Mutating a nanobody against a CaMKII association-domain-containing protein

The target is annotated as a calcium/calmodulin-dependent protein kinase II (CaMKII) association-domain-containing protein: MKLKSTALALFFVLSTPLAQALEATPYVYRTVAEQPQNLQDREIAGLFDRWNSALQTGNPQAVVSLYAANAVLQPTVSNQVRSTHAQIQDYFEHFMASRPVGQINYREIRHLGPDAAMDSGVYTFTLTAADGKKQQVQARYTFLYERLGGQWKILNHHSSAMPQVQPQLQASH

The starting binder is a nanobody of 115 residues: QLQLVESGGGLVQAGGSMRLSCAASRNIDFYWVGWHRQAPGKQRELVAKIFGDSTYYADSVKGRFTISRDNTKNTVYLQMNSLKVEDTAVYYCAAENVLSFEPYWGQGTQVTVSS

Structure prediction before any mutation:
């Protein structure tokens, strides 16, 4: 008759490694996505290029015109969902002060039909700070496009923060 | 947390001048920083804001108020000239990150313009 206490040691070890793992998830997409090979994907990829060029005009209306009348914008770190052109314009008036320039790091395009497509992935914005210094912010994105009257428009645009954010911008979250 | 501390308010005669300061507790390089005011019985209204070379002024203060900033001190200033009794209000400093619209607010400073 001997009882052995064998269960206590395993309980102690599991808690320490898990706490460490939750603190260290630094994955960053560092490459530029290649141009899609097929023409249908290239057409959809070109819609981001048009949007990115509009950002660089300094004119918020140029960007807003690429959104469908009923589009929804869900910005990376703003709590406000933007569901009218006035609300979307307000967002870009605020954001474009930093003179953002976007670049796609990773992209997956899905065609939902002849008049609908989705472009999802990771993009990086180079932002210009108030003092002229440049910094980068990476985010996960989804653009949902629909073709209306022969023209592609953004129906939904969602941007999500990476779980690990740039130190300069962490104070704002 | 970003903290904002206003200073420079007080009592001034109509036609006079006053300078408000807003000191930020940390770097504000990616923030719109500006001033809102709230007169008794009125809604808080944006007065002026600045990001880099970009500025905004409410129509009621254009030509009389100038917003500026000192990046070396994380401080924004509001120079108020040709003050009117209608400028009497509590003035709040506010900061909004260019990616986020959630403002950080100061505690406010009273500006009283007497005739």
């Amino acid at each position: 008759m001997k009882l052995k206490s064998t269960a206590l040691a395993l309980f102690f070890v599991l808690s320490t490694p898990l706490a460490q793992a939750l603190e260290a998830t630094p994955y960053v997409y560092r490459t530029v996505a290649e141009q899609p090979q097929n023409l249908q994907d290239r057409e959809i990829a070109g819609l981001f290029d048009r949007w990115n060029s509009a950002l660089q005009t300094g004119n918020p209306q140029a960007v807003v015109s690429l959104y469908a009348a009923n589009a929804v914008l869900q910005p990376t770190v703003s709590n406000q969902v933007r569901s009218t052109h006035a609300q979307i314009q307000d967002y870009f008036e605020h954001f474009m002060a930093s003179r953002p320039v976007g670049q796609i790091n990773y992209r997956e395009i899905r065609h939902l039909g002849p008049d609908a497509a989705m472009d999802s992935g990771v993009y990086t914005f180079t932002l210009t700070a108030a003092d002229g210094k440049k910094q980068q912010v990476q985010a996960r994105y989804t653009f949902l496009y629909e073709r209306l009257g022969g023209q592609w428009k953004i129906l939904n645009h969602h941007s999500s923060a990476m779980p690990q954010v740039q130190p300069q911008l962490q104070a704002s979250h | 947390q970003l903290q904002l501390v206003e200073s420079g308010g007080g009592l001034v005669q109509a036609g006079g001048s006053m300078r408000l300061s807003c000191a930020a507790s940390r770097n504000i390089d990616f923030y719109w920083v500006g001033w809102h005011r709230q007169a008794p019985g009125k809604q808080r209204e944006l007065v002026a804001k600045i990001f880099g070379d970009s500025t905004y002024y409410a129509d009621s203060v254009k030509g009389r108020f100038t917003i500026s900033r000192d990046n070396t001190k994380n401080t924004v200033y509001l120079q108020m000239n040709s003050l009117k009794v209608e400028d009497t209000a509590v003035y709040y400093c506010a900061a909004e990150n260019v990616l986020s619209f959630e403002p950080y607010w100061g505690q406010g400073t009273q500006v009283t313009v007497s005739s």

The site includes a helical stretch of the target bearing Tyr91, His94, Phe95, Ala97 and Ser98, strand residues such as Phe125, Leu127, Thr128, Ala129 and Val137, and loops around Val77 and Ala130. The nanobody meets it mainly through its three binding loops, CDR1, CDR2 and CDR3. Numbering runs sequentially along each chain and follows no antibody scheme.

Every structure and every change in binding described here is computed, not measured. Each variant is made from, and compared with, the best design so far, called the parent sequence.

Phe101 to Val versus the parent sequence: a large predicted advantage to the parent. The phenylalanine, in CDR3, rests against target Arg82, Tyr91 and His94. With valine, the binder cannot be placed reliably on the target, so its new contacts are unknown. A short, branched side chain probably cannot span the surface that the ring covers.

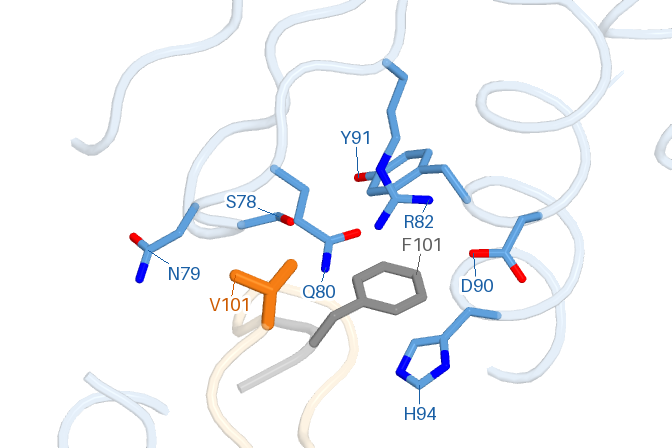
Phe101 to Val laid onto the parent's pose, with the old side chain gray, the new one orange and target residues, including Arg82, Tyr91 and His94, blue. In every panel, a dashed line is a polar contact in that particular model; some don't hold up in repeat predictions, and the text doesn't count them.

The form of the binder with Gly52 to Asn and Ser100 to Thr is predicted to grip the target about as tightly as the parent. In CDR2, Gly52 only grazes target Ala130, whereas asparagine hydrogen bonds to the backbone of target Ala97, Thr128 and Ala130. In CDR3, threonine touches target Val77 as serine does. Binder Asp29 gains a salt bridge to target Lys133, but backbone hydrogen bonds from Asp29 to target Ala130 and from binder Asn97 to target His94 disappear. Gains and losses may cancel, and neither mutation is kept.

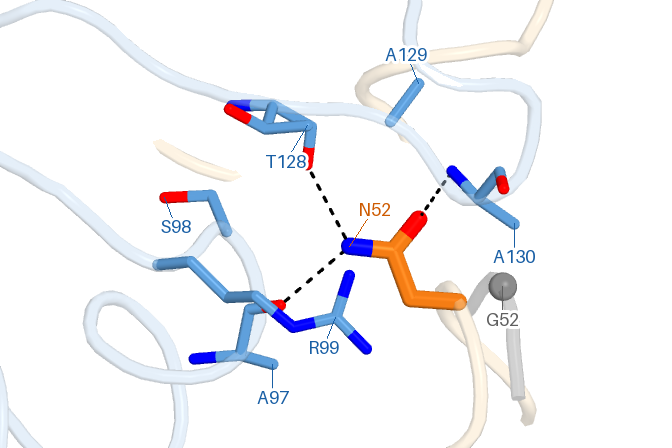
Gly52 to Asn, with target Ala97, Thr128, Ala129 and Ala130.

Introduced into this binder, Asn97 to Gly is a setback for predicted binding. This CDR3 residue hydrogen bonds to target His94 through its backbone, and the variant yields no dependable model of the complex. Glycine could make the same bond, so its extra flexibility may be the trouble, at least with the loop's present sequence.

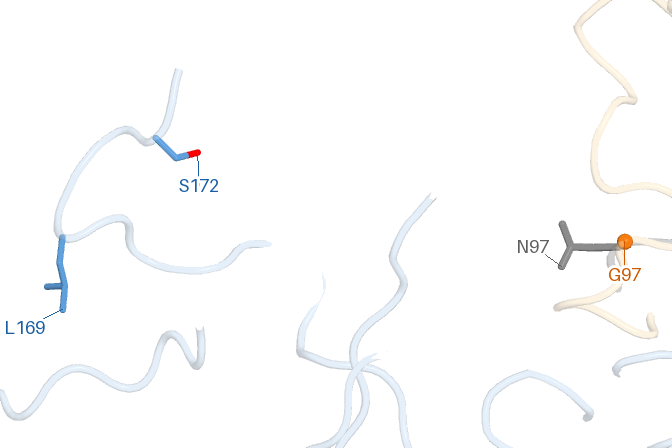
Asn97 to Gly, with target Leu169 and Ser172.

Computationally, the binder carrying Trp32 to Ile binds less well than the parent. The CDR1 tryptophan lies against target His94 and Ala97 and hydrogen bonds to the His94 backbone. How the variant sits is uncertain, but isoleucine has neither a broad ring nor a side-chain hydrogen bond donor, which plausibly explains the loss.

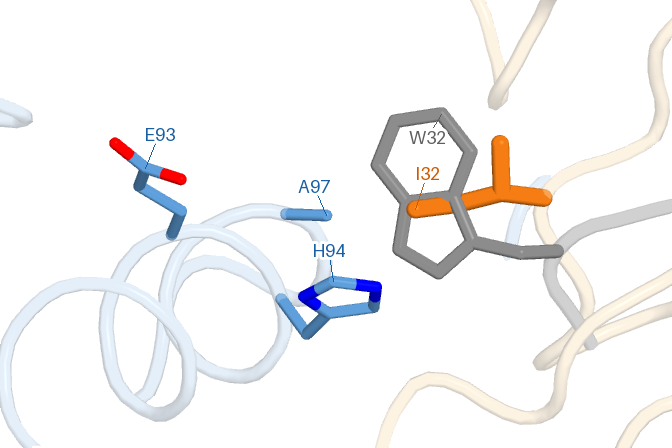
Trp32 to Ile, with target Glu93, His94 and Ala97.

With Phe51 to Val, predicted affinity worsens sharply. This CDR2 ring covers target Ala97, Ser98 and Ala129, bridging helix and strand, and no trustworthy arrangement emerges for the variant. Such small target side chains probably leave the binder to supply the bulk, and valine offers too little.

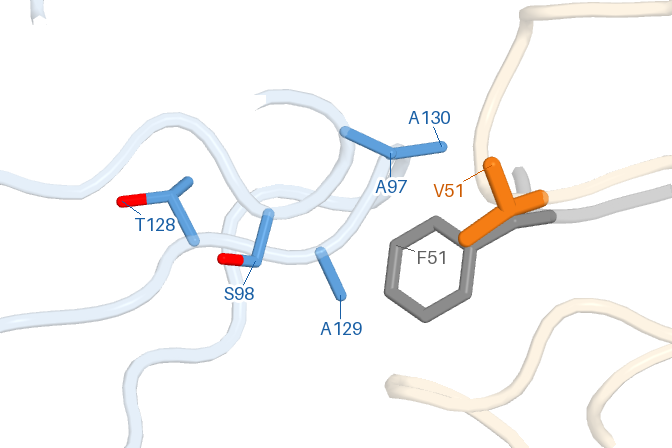
Phe51 to Val, with target Ala97, Ser98 and Ala129.

Ser100 to Val versus the parent sequence: the predicted advantage goes to the parent. Serine touches target Val77, so a hydrophobic replacement might seem a natural match. The variant has no reliable placement, however, and the known contact does not explain the result.

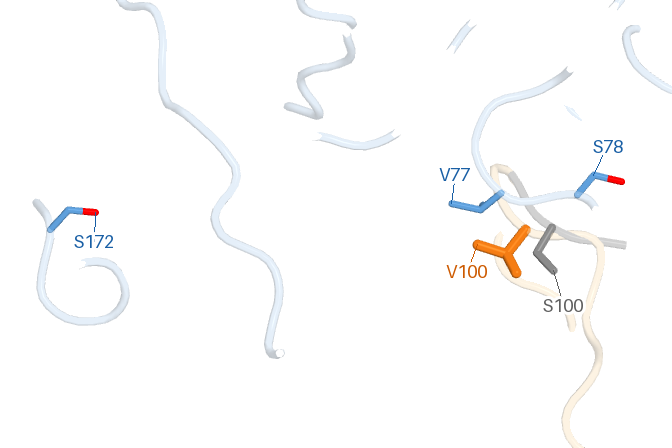
Ser100 to Val, with target Val77 and Ser78.

The Ser100 to Tyr form of the binder is expected to grip the target less tightly. Again the modelled complex is too uncertain to show what becomes of the contact with target Val77. Since valine also loses, this position may prefer a small polar side chain to added hydrophobic bulk.

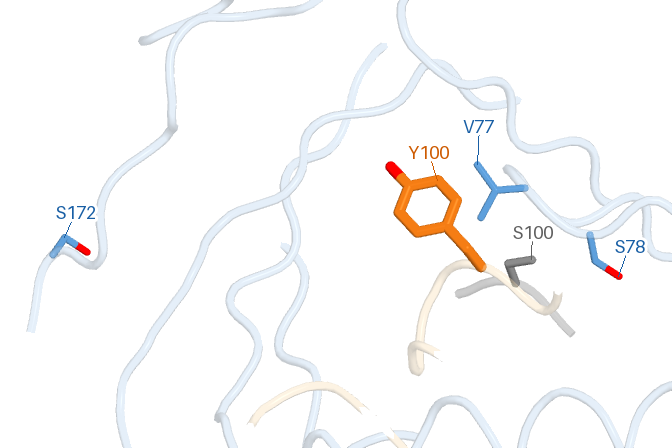
Ser100 to Tyr, with target Val77 and Ser78.

Introduced together, Tyr31 to Val and Ser100 to Asn are a major setback for predicted binding. Tyr31, in CDR1, has no consistent target contact, Ser100 adjoins target Val77, and the variant's position is unresolved. The tyrosine might support its own loop, or asparagine might fit poorly, but the two effects cannot be separated.

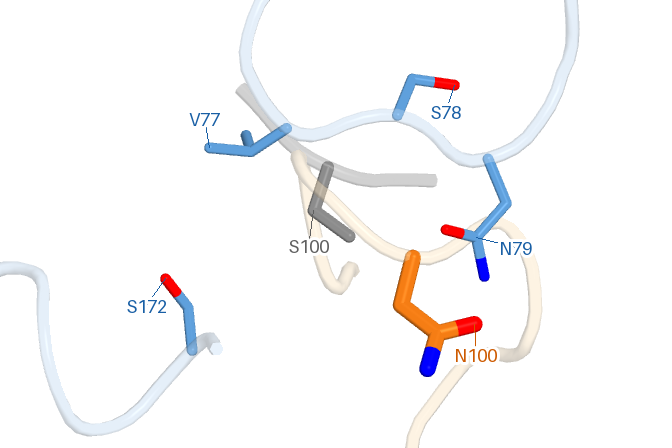
Ser100 to Asn laid onto the parent's pose, with target Val77, Ser78 and Asn79.

Computationally, the binder carrying Phe51 to Tyr binds better than the parent. The ring keeps its contacts with target Ala97, Ser98 and Ala129 and adds a hydrogen bond to the backbone of target Thr128. The likely benefit is that tyrosine preserves the packing surface valine lacks while its hydroxyl reaches a polar partner. Tyr51 joins the parent sequence.

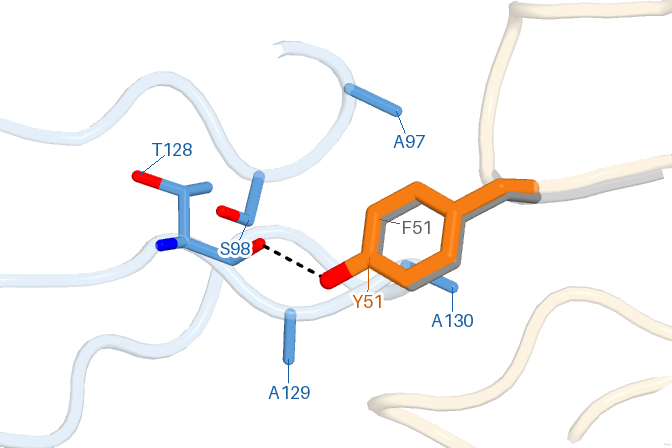
Phe51 to Tyr, with target Ala97, Ser98, Thr128 and Ala129.

With Leu99 to Phe, predicted affinity falls steeply. In the current parent, this CDR3 leucine touches target Phe95, Leu127, Val137 and Leu169. Phenylalanine keeps Phe95 and Leu127 but trades the others for target Val77. Hydrogen bonds also vanish between the binder's Ser100 backbone and target His94, and between binder Glu102 and target Asn79. In this setting, the larger ring seems to displace its loop.

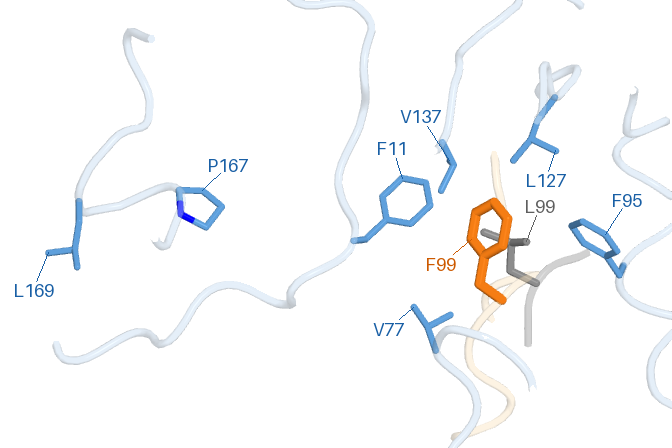
Leu99 to Phe, with target Val77, Phe95, Leu127 and Val137.

Phe30 to Leu versus the parent sequence: the predicted advantage goes to the variant. In CDR1, leucine retains the ring's contacts with target Leu127, Ala129 and Gln135 while giving up Thr128 and Leu169. Binder Leu99 also loses target Leu127, and binder Glu102 its hydrogen bond to target Asn79. A smaller hydrophobic residue may fit more comfortably, but the contacts alone do not explain the gain. Leu30 is carried forward.

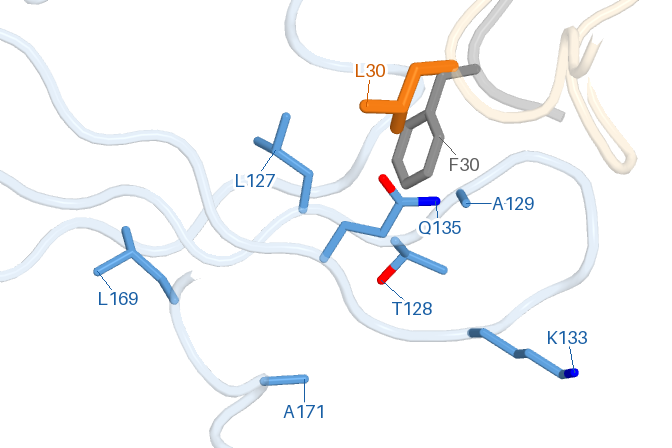
Phe30 to Leu, with target Leu127, Ala129 and Gln135.

The form with Tyr51 to Ile and Ser100 to Gly is predicted to grip far less tightly. In the parent, Tyr51 spans helix and strand and bonds to target Thr128, while Ser100 touches target Val77 and makes a backbone hydrogen bond to target His94. The variant settles into no convincing arrangement. Losing the ring echoes the valine result at position 51, though glycine may also loosen CDR3.

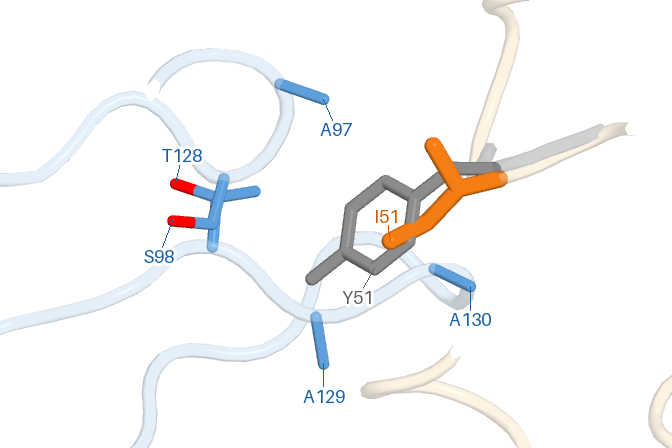
Tyr51 to Ile laid onto the parent's pose, with target Ala97, Ser98 and Thr128.

Introduced into this binder, Val98 to Tyr is a severe setback for modelled binding. The CDR3 valine nestles against Phe95 and Ser98 of the target helix. There may be no room for tyrosine, although the variant's structure is too uncertain to confirm a clash.

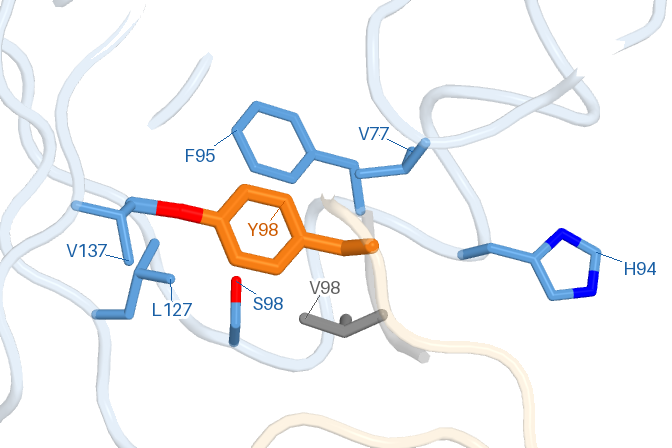
Val98 to Tyr, with target His94, Phe95 and Ser98.

Computationally, the binder carrying Asn97 to Gly and Leu99 to Phe binds better than the parent. Gly97 keeps the backbone hydrogen bond to target His94. Where leucine touches target Phe95 and Val137, phenylalanine also reaches Thr76, Phe125 and Ala139. Binder Phe101 leaves target Arg82 and Asp90 and forms backbone-to-backbone hydrogen bonds with target Thr76 and Val77.

Each mutation alone loses in an earlier parent. One reading is that glycine lets CDR3 bend so that the ring enters a largely hydrophobic pocket and the backbone pairs with the target loop. Leu30, absent from both single variants, may also help make room. Both mutations enter the parent sequence, showing that an early loss need not rule a residue out.

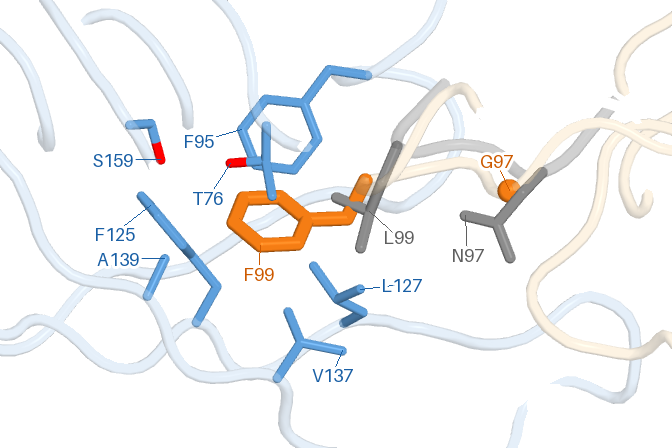
Asn97 to Gly and Leu99 to Phe, with target Thr76, Phe95, Phe125, Val137 and Ala139.

With Leu30 to Asp, predicted affinity worsens greatly. Leucine lies against target Leu127, Ala129 and Gln135, and the aspartate variant cannot be positioned with confidence. Both phenylalanine and leucine are accommodated here, so the probable cost is burying a charge against a mostly nonpolar patch.

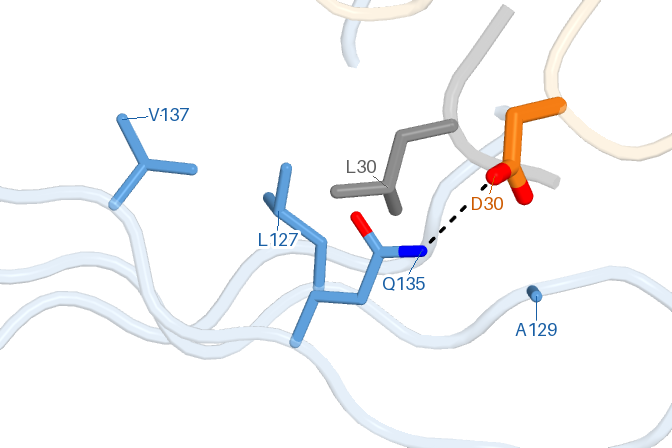
Leu30 to Asp, with target Leu127, Ala129 and Gln135.

Gly97 to Asn with Phe99 to Ile, versus the parent sequence: a predicted advantage to the parent. Asn97 still bonds to target His94. Isoleucine holds target Thr76, Phe95 and Val137, adding Leu127 and a backbone hydrogen bond to Tyr91, but misses Phe125 and Ala139. Binder Phe101 loses its backbone pairing with target Thr76 and Val77. This suggests that the glycine and ring combination supports that pairing, without isolating either residue.

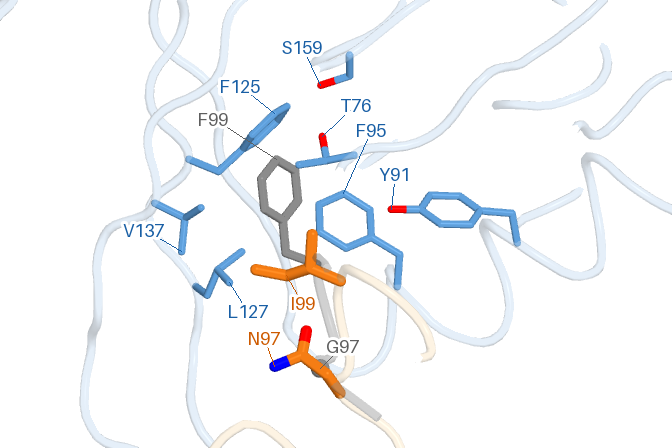
Gly97 to Asn and Phe99 to Ile, with target Thr76, Tyr91, Phe95 and Phe125.

The form with Tyr51 to Phe and Phe99 to Leu is expected to hold the target much less tightly. Phe51 keeps its packing but lacks the hydrogen bond to target Thr128, and Leu99 reaches only target Phe95 and Val137. Binder Phe101 returns to target Arg82 and loses its backbone pairing even though Gly97 remains, so glycine alone seems insufficient to maintain it. Both reversions probably contribute, and neither is kept.

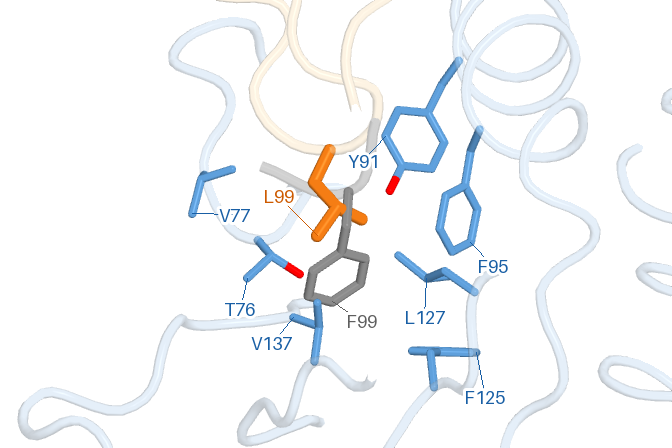
Phe99 to Leu, with target Thr76, Phe95, Phe125 and Val137.

The best design overall carries Phe30 to Leu, Phe51 to Tyr, Asn97 to Gly and Leu99 to Phe. It is predicted to bind far better than the starting nanobody, and its interface is modelled with confidence.

Its sequence is: QLQLVESGGGLVQAGGSMRLSCAASRNIDLYWVGWHRQAPGKQRELVAKIYGDSTYYADSVKGRFTISRDNTKNTVYLQMNSLKVEDTAVYYCAAEGVFSFEPYWGQGTQVTVSS

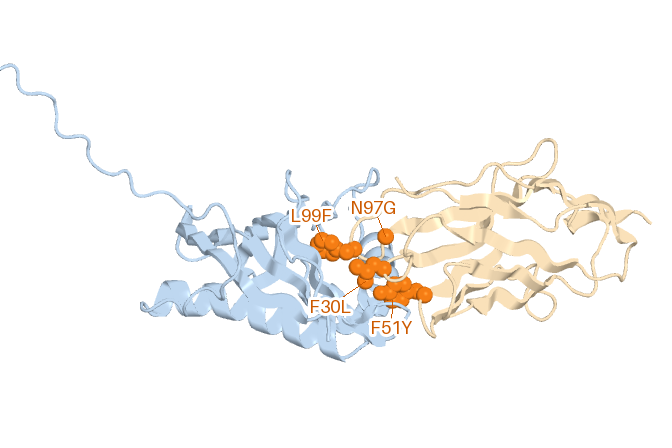
The whole final complex, with the target pale blue, the binder pale orange and the side chains that differ from the start as orange spheres.

Against this target, the predictions favor well-fitted hydrophobic side chains supported by hydrogen bonds to the target's backbone. In CDR1, they favor leucine at position 30 against target Leu127 and Ala129, and tryptophan at 32 beside target His94. In CDR2, they favor an aromatic ring at 51, preferably tyrosine, which can bond to target Thr128. In CDR3, they favor a compact valine at 98, a small hydroxyl-bearing residue such as serine at 100, and phenylalanine at 101 against target Tyr91 and His94. Phenylalanine at 99, reaching target Phe95 and Phe125, is favored in the company of Gly97 and Leu30, where CDR3 also pairs with the backbone of target Thr76 and Val77.

The predictions argue against replacing the rings at binder positions 32, 51 or 101 with small branched residues, placing a negative charge at 30, or adding a large ring at 98 or hydrophobic bulk at 100. They also suggest choosing positions 97 and 99 together, since what suits either appears to depend on its neighbors.